# Interface edits in a minibinder against a RimI-like acetylase

The binder covers a mixed surface of helix, strand and loop on its target, a ribosomal protein S18 acetylase RimI-like enzyme from Hyphomicrobiales. A helical stretch offers both aliphatic and polar side chains, while the neighbouring strands and loops carry acidic and basic groups close together. The binder is a helical miniprotein of 67 residues that meets this surface with its first helix, the loop after it and its fourth helix.

Target sequence: MPTLNRERGAEVEQNSQIGPAGPDDFPAIRALCNGFLDWCRSRYGENAWFVDRYYTPEQWASLLNSLPRIHAAPDGEILVARLDGKVVGCVMMQRIDKHTCEMKRMFIGPEGRGLGLGRRLAETLVRVAAERGYTTMRLDTGRNHDEALRLYRSLGFMEITPYYEAPPELRNHLVFMEASLAA

Starting binder sequence: DREEYARRLLQIPYGEPPEAGRELAEAIRRGDKEAMREAYERLRREPSLEPQQKGYLKALYKELMEA

All structures and outcomes here come from computational predictions, not from measurements. Each mutant is built on the best design so far, the incumbent, and compared with it.

## Charged positions on helices 1 and 4

Of the starting design and its Arg8Glu mutant, the starting design is predicted to be the better binder by far. Arg8, on binder helix 1, forms a salt bridge with target Asp75 and lies against target Arg95 despite their shared charge. The mutant cannot be placed on the target with confidence. Glutamate might seem a good partner for Arg95, but it would also set one acid against another at Asp75, and the lost salt bridge probably matters more.

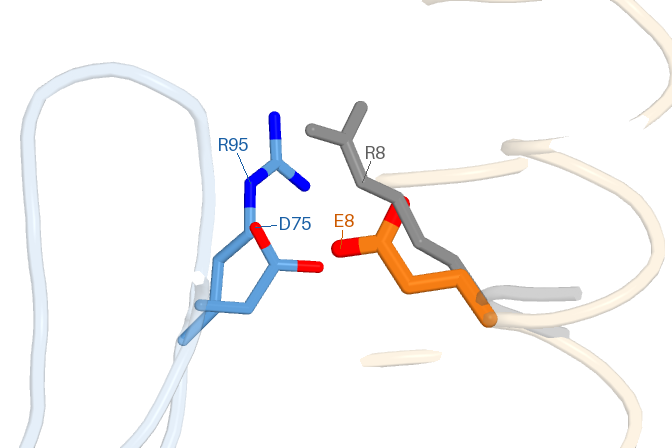
Arg8Glu is laid onto the earlier pose, with the old side chain in gray, the new one in orange and target Asp75 and Arg95 in blue. Only one of the repeated predictions is pictured each time, with dashes for its possible hydrogen bonds; the text follows the consensus of the predictions, so the two can differ.

Grafting Glu63Arg onto the incumbent greatly loosens its predicted grip on the target. Glu63, on binder helix 4, pairs with target Arg95, rests against Asp97 and hydrogen-bonds to the backbone of Lys98. No reliable pose emerges for the mutant, plausibly because arginine would repel Arg95 and could not accept the backbone hydrogen bond.

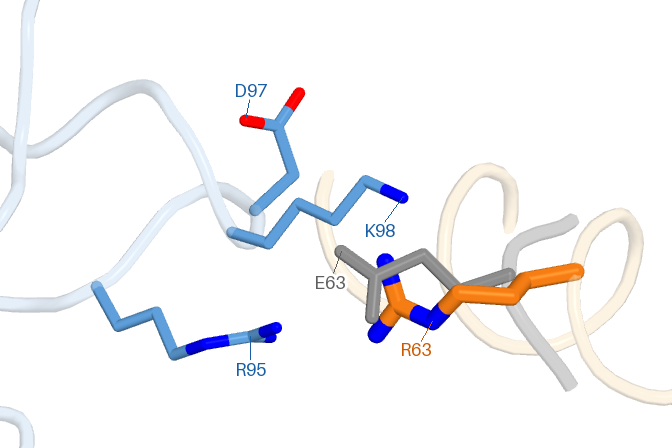
Glu63Arg is laid onto the earlier pose beside target Arg95, Asp97 and Lys98.

Swapped into the incumbent, Arg8Asn severely impairs modelled binding and leaves the binder's placement uncertain. Asparagine brings no negative charge toward target Asp75, but it is short and cannot form a salt bridge. This suggests that losing arginine's charge and reach is costly even without added repulsion.

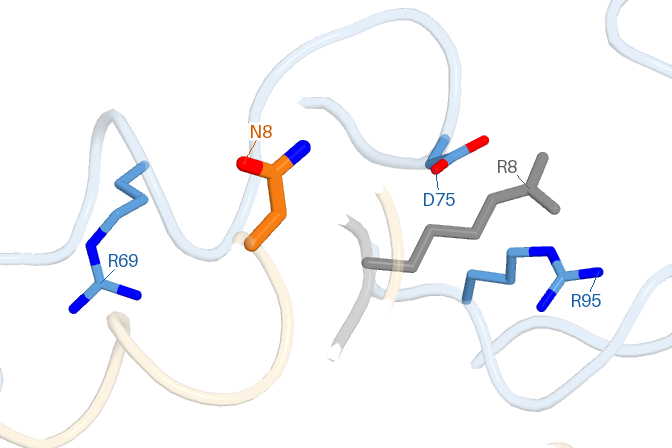
Arg8Asn is overlaid on the earlier pose with target Arg69, Asp75 and Arg95.

The Glu63Leu mutant's predicted binding falls far short of the incumbent's, and its position on the target is unresolved. Leucine retains bulk but can neither pair with target Arg95 nor hydrogen-bond to the Lys98 backbone. Filling the space is apparently not enough at this polar site.

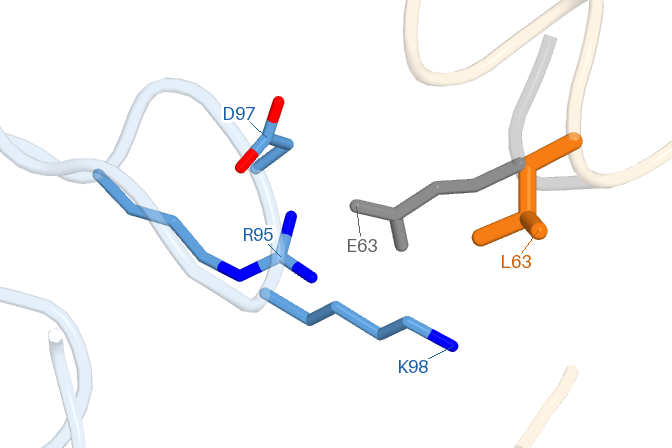
Glu63Leu is overlaid on the earlier pose with target Arg95, Asp97 and Lys98.

## Ring side chains on helix 4 and the loop after helix 1

Between the incumbent and the Tyr56Phe mutant, the prediction strongly favors the incumbent. Tyr56, on binder helix 4, lies across target strand residues Gln94, Ile96 and Glu102 and hydrogen-bonds to Glu102. Phenylalanine lacks only the hydroxyl, yet the mutant has no dependable pose. The hydroxyl probably makes the ring compatible with this partly charged surface.

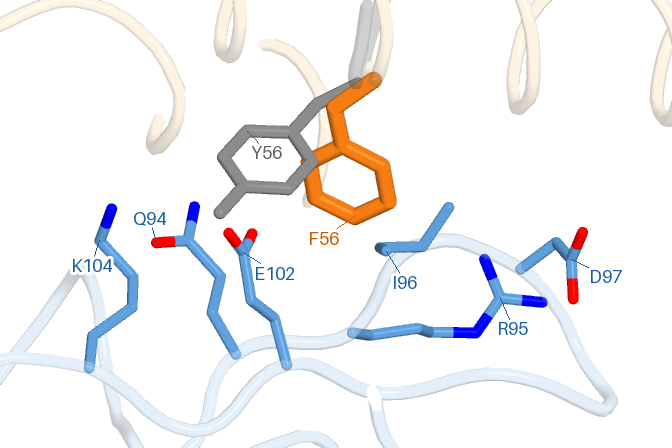
Tyr56Phe is placed on the earlier pose among target residues including Gln94, Ile96, Glu102 and Lys104.

Introducing Tyr14Leu is expected to weaken the incumbent's hold sharply. Tyr14, in the loop after binder helix 1, nestles against Ser62, Leu63 and Ile70 on the target's helical stretch. The mutant yields no trustworthy complex. Although leucine is hydrophobic, its shorter, branched side chain may not cover this patch as a flat ring does.

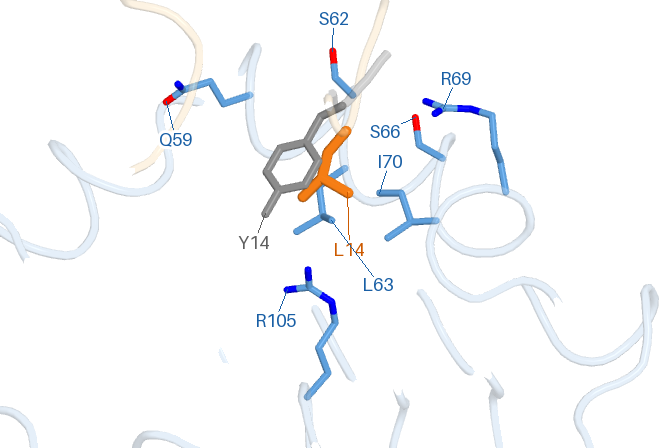
Tyr14Leu is placed on the earlier pose near target Ser62, Leu63, Ser66, Arg69 and Ile70.

The Pro51Asp edit impairs computed binding, plainly though less severely, so the starting design remains the incumbent. Pro51, at the beginning of binder helix 4, sits against target Pro167, whereas the mutant's binding mode is uncertain. Aspartate often suits the start of a helix, but its charged group is likely a poor substitute in a nonpolar contact between rings.

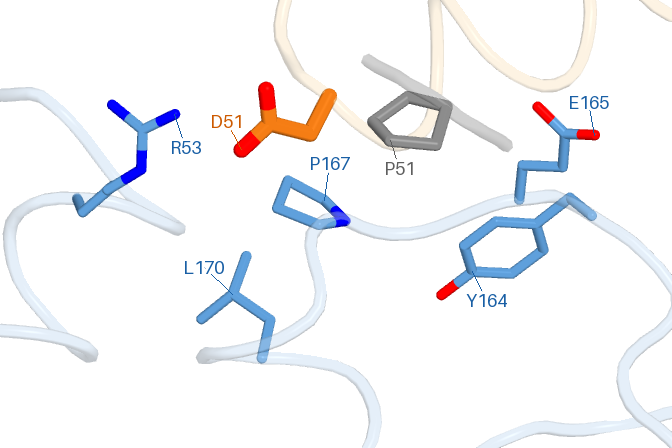
Pro51Asp is shown with target Arg53, Tyr164, Glu165, Pro167 and Leu170.

## The end of helix 1 and the start of helix 4

The Leu10Ile mutant outperforms the incumbent in predicted binding, and the edit is carried forward. This position on binder helix 1 makes a backbone hydrogen bond to target Arg69 with either side chain. The unchanged contact does not explain the gain.

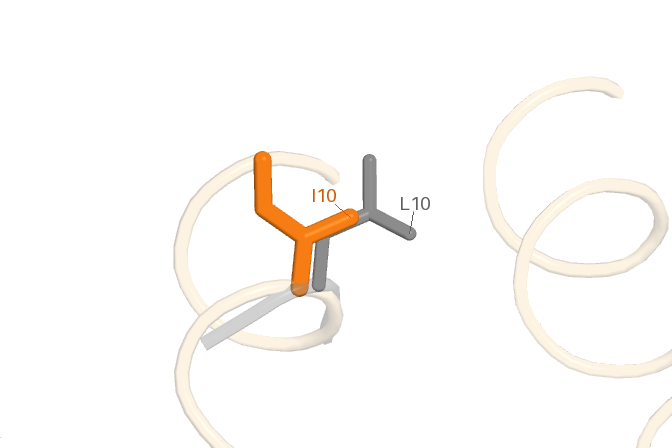
Leu10Ile is shown with no target residue near enough to be drawn.

Of the new incumbent and its Gln52Glu mutant, the better predicted binder is the incumbent. Gln52, on binder helix 4, hydrogen-bonds to target Glu102 and Lys104 and leans on Tyr164. Glutamate keeps the Tyr164 contact and forms a salt bridge with Lys104, but brings negative charge close to target Glu102 and Asp140. Binder Tyr56 also loses its hydrogen bonds to target Gln94 and Lys104 and its packing against Glu102. In this pose, repulsion and the disturbed network seem to outweigh the new salt bridge.

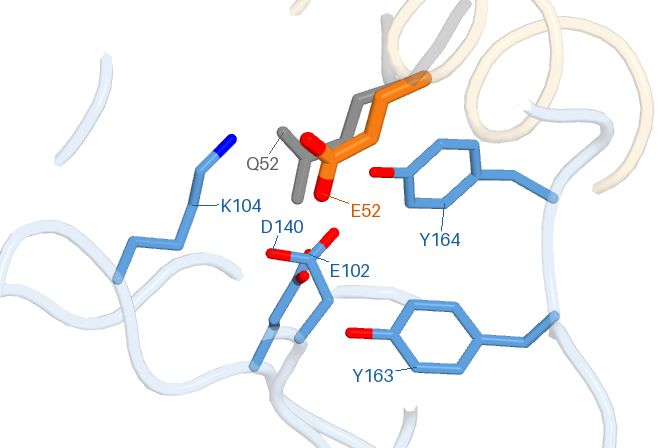
Gln52Glu is shown with target Glu102, Lys104, Asp140, Tyr163 and Tyr164.

Grafting Gln52Tyr onto the incumbent loosens its modelled grip drastically, with no well-defined arrangement of the two proteins. A large, rigid ring probably cannot fit beside target Tyr164 while reproducing glutamine's hydrogen bonds to Glu102 and Lys104.

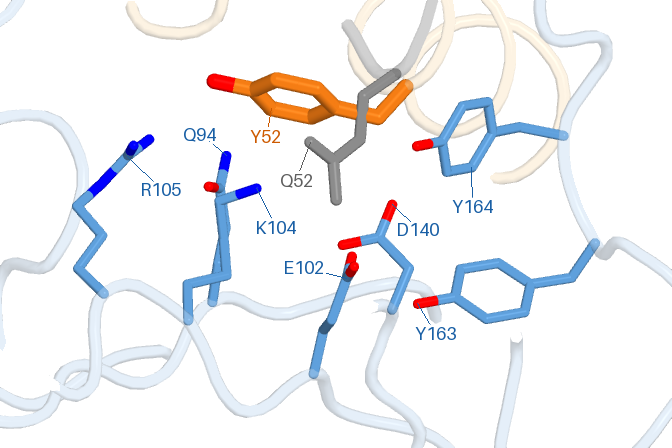
Gln52Tyr is laid onto the earlier pose among target residues including Glu102, Lys104, Asp140 and Tyr164.

## The loop before helix 4

Swapped into the incumbent, Glu50Met boosts predicted binding, and it is kept alongside Leu10Ile. Glu50, in the binder loop before helix 4, only grazes target Tyr54, Tyr55 and Gln59, whereas methionine settles against Tyr54. A flexible, nonpolar side chain presumably suits this aromatic surface better than a carboxylate, which prefers water. The gain comes despite the loss of a salt bridge between binder Arg7 and target Asp75.

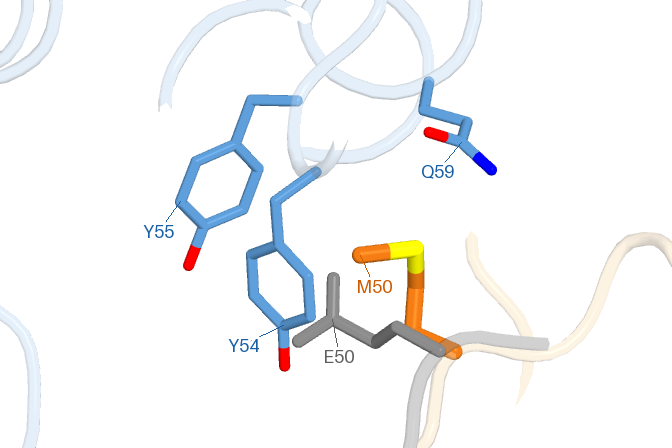
Glu50Met is shown with target Tyr54, Tyr55 and Gln59.

The Ser48Gly mutant underperforms the incumbent in computed binding by a wide margin. At this position in the same binder loop, serine and glycine both make only marginal contact with target Gln59, so the contacts do not account for the loss. Glycine may make the loop too flexible to hold its neighbours in place.

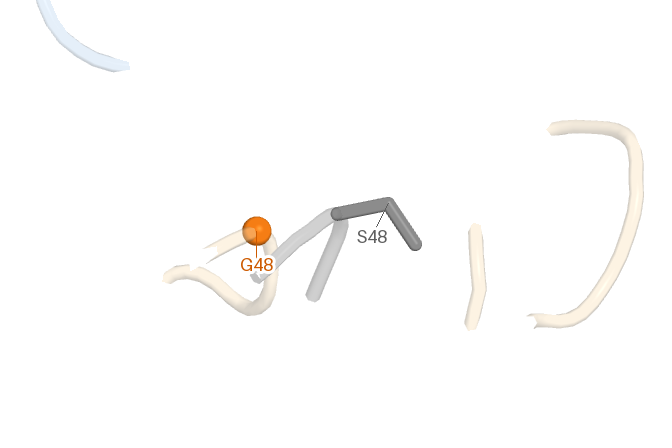
Ser48Gly is shown without target residues, none being close enough to draw.

## Helices 1 and 4 and the loop after helix 1

Between the incumbent and the Arg8Trp mutant, the incumbent is expected to bind far better. Binder Arg8 here lies against both Asp75 and Arg95 of the target and retains its salt bridge with Asp75. The mutant finds no convincing placement. Tryptophan offers ample surface but no positive charge, and that missing charge is a likely cause shared with the glutamate and asparagine mutants.

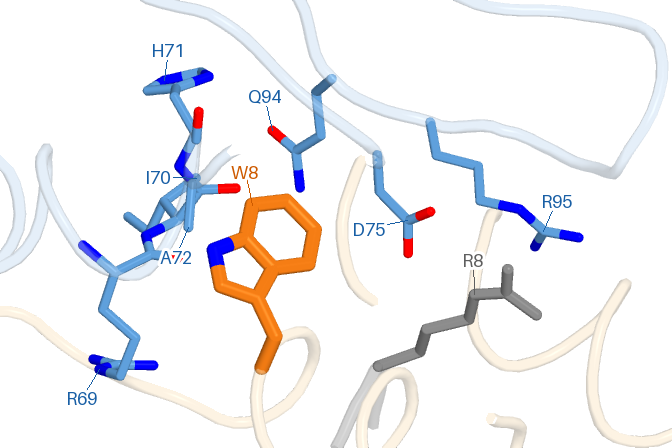
Arg8Trp is overlaid on the earlier pose near target residues including Arg69, Ala72, Asp75 and Arg95.

Grafting Gln52Glu onto the incumbent, which now carries Met50, improves its predicted grip, and the edit is retained. In this background binder Gln52 hydrogen-bonds to target Tyr54 instead of Glu102 and Lys104, while still resting on Tyr164. Glutamate preserves the Tyr54 and Tyr164 contacts without the earlier close approach to target acids. Only Glu50Met separates the two backgrounds, so it appears to shift position 52 into surroundings that tolerate a negative charge. That would explain why the penalty disappears, although the unchanged contacts leave the gain itself unexplained.

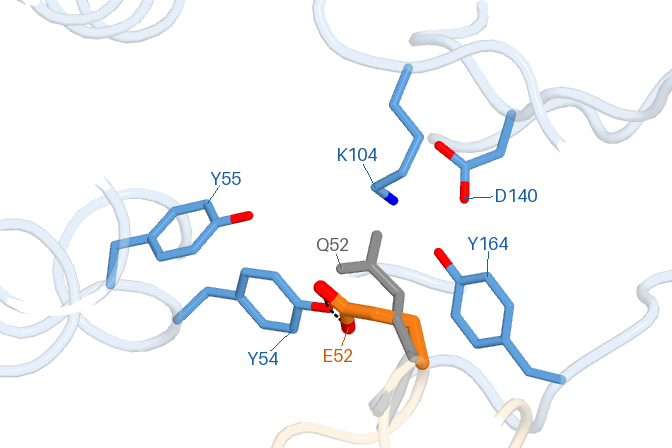
Gln52Glu is shown with target Tyr54, Tyr55, Lys104, Asp140 and Tyr164.

Added to the incumbent, Pro13Phe strengthens modelled binding and is carried forward. Position 13, in the loop after binder helix 1, hydrogen-bonds through its backbone to target Arg69 before and after the edit. The new ring gains no evident target contact that would explain the result. Releasing proline's constraint on the backbone may let the loop sit more favorably.

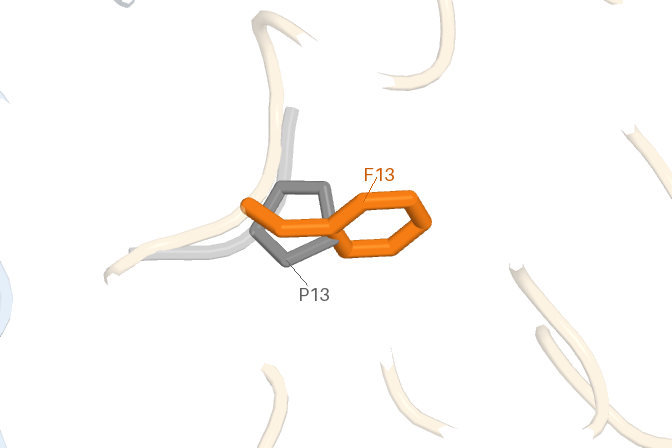
Pro13Phe is shown with no target residue within drawing distance.

The Glu63Gln mutant's predicted binding falls far below the incumbent's. Glutamine loses the salt bridge to target Arg95 and the hydrogen bond to the Lys98 backbone, and merely brushes Asp97. The contacts of binder helix 1 also rearrange. Its Arg8 gives up the salt bridge with target Asp75, hydrogen-bonding to the Ile96 backbone and lying against Asp97 instead. Binder Glu4 leaves target Asp75 to pair with Arg95, and binder Gln11 loses its hydrogen bond to the target Arg69 backbone. Because glutamine nearly matches glutamate in shape, charge is probably what this position requires, consistent with the arginine and leucine mutants.

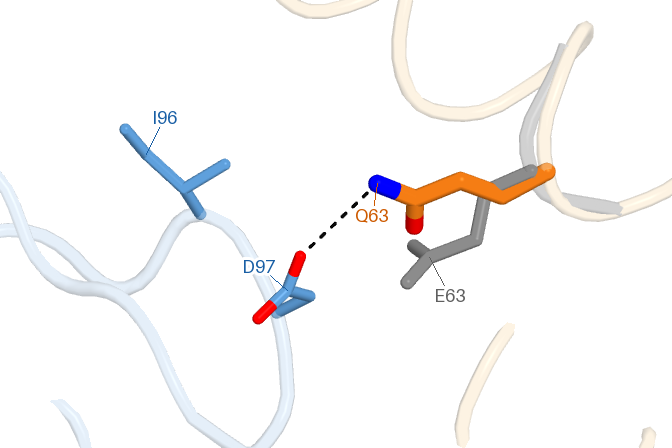
Glu63Gln is shown with the old binder laid onto the new pose beside target Ile96 and Asp97.

## The interface as a whole

The best design overall carries Leu10Ile + Pro13Phe + Glu50Met + Gln52Glu. It is predicted to bind far better than the starting design, and its interface is modelled with confidence.

Final binder sequence: DREEYARRLIQIFYGEPPEAGRELAEAIRRGDKEAMREAYERLRREPSLMPEQKGYLKALYKELMEA

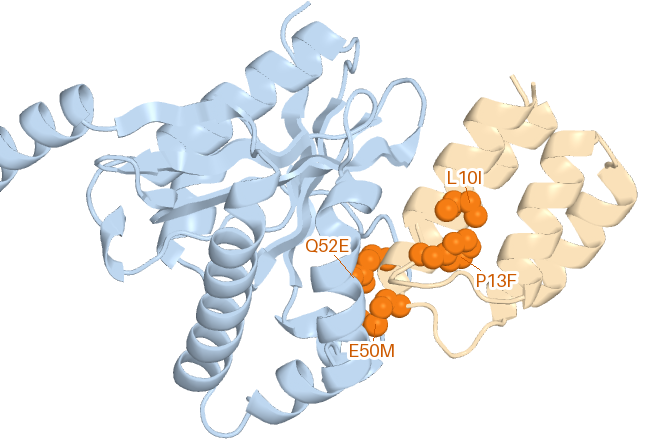
The final complex is shown with the target in pale blue, the binder in pale orange and the side chains that differ from the start as orange spheres.

The predictions favor a binder with complementary charges at positions 8 and 63: arginine facing target Asp75, and glutamate facing target Arg95 and the Lys98 backbone. Binder Arg7 also pairs with Asp75 again in the final complex. Tyrosine is preferred at binder position 14, covering target Ser62, Leu63 and Ile70, and at position 56, where the ring meets target Ile96 and the hydroxyl engages Gln94, Glu102 and Lys104.

Near target Tyr54, Tyr55, Tyr164 and Pro167, the predictions favor nonpolar contact from binder Met50 and Pro51. Glutamate is preferred at position 52 with Met50 present, but glutamine with Glu50. Binder Ile10 and Phe13 are also favored, for unclear reasons, in a segment whose backbone hydrogen-bonds to target Arg69. The edits predicted to be worth avoiding are those that neutralize or reverse the charge at binder positions 8 and 63, trim the tyrosine at 14 or 56, or introduce glycine at 48, aspartate at 51 or a bulky tyrosine at 52.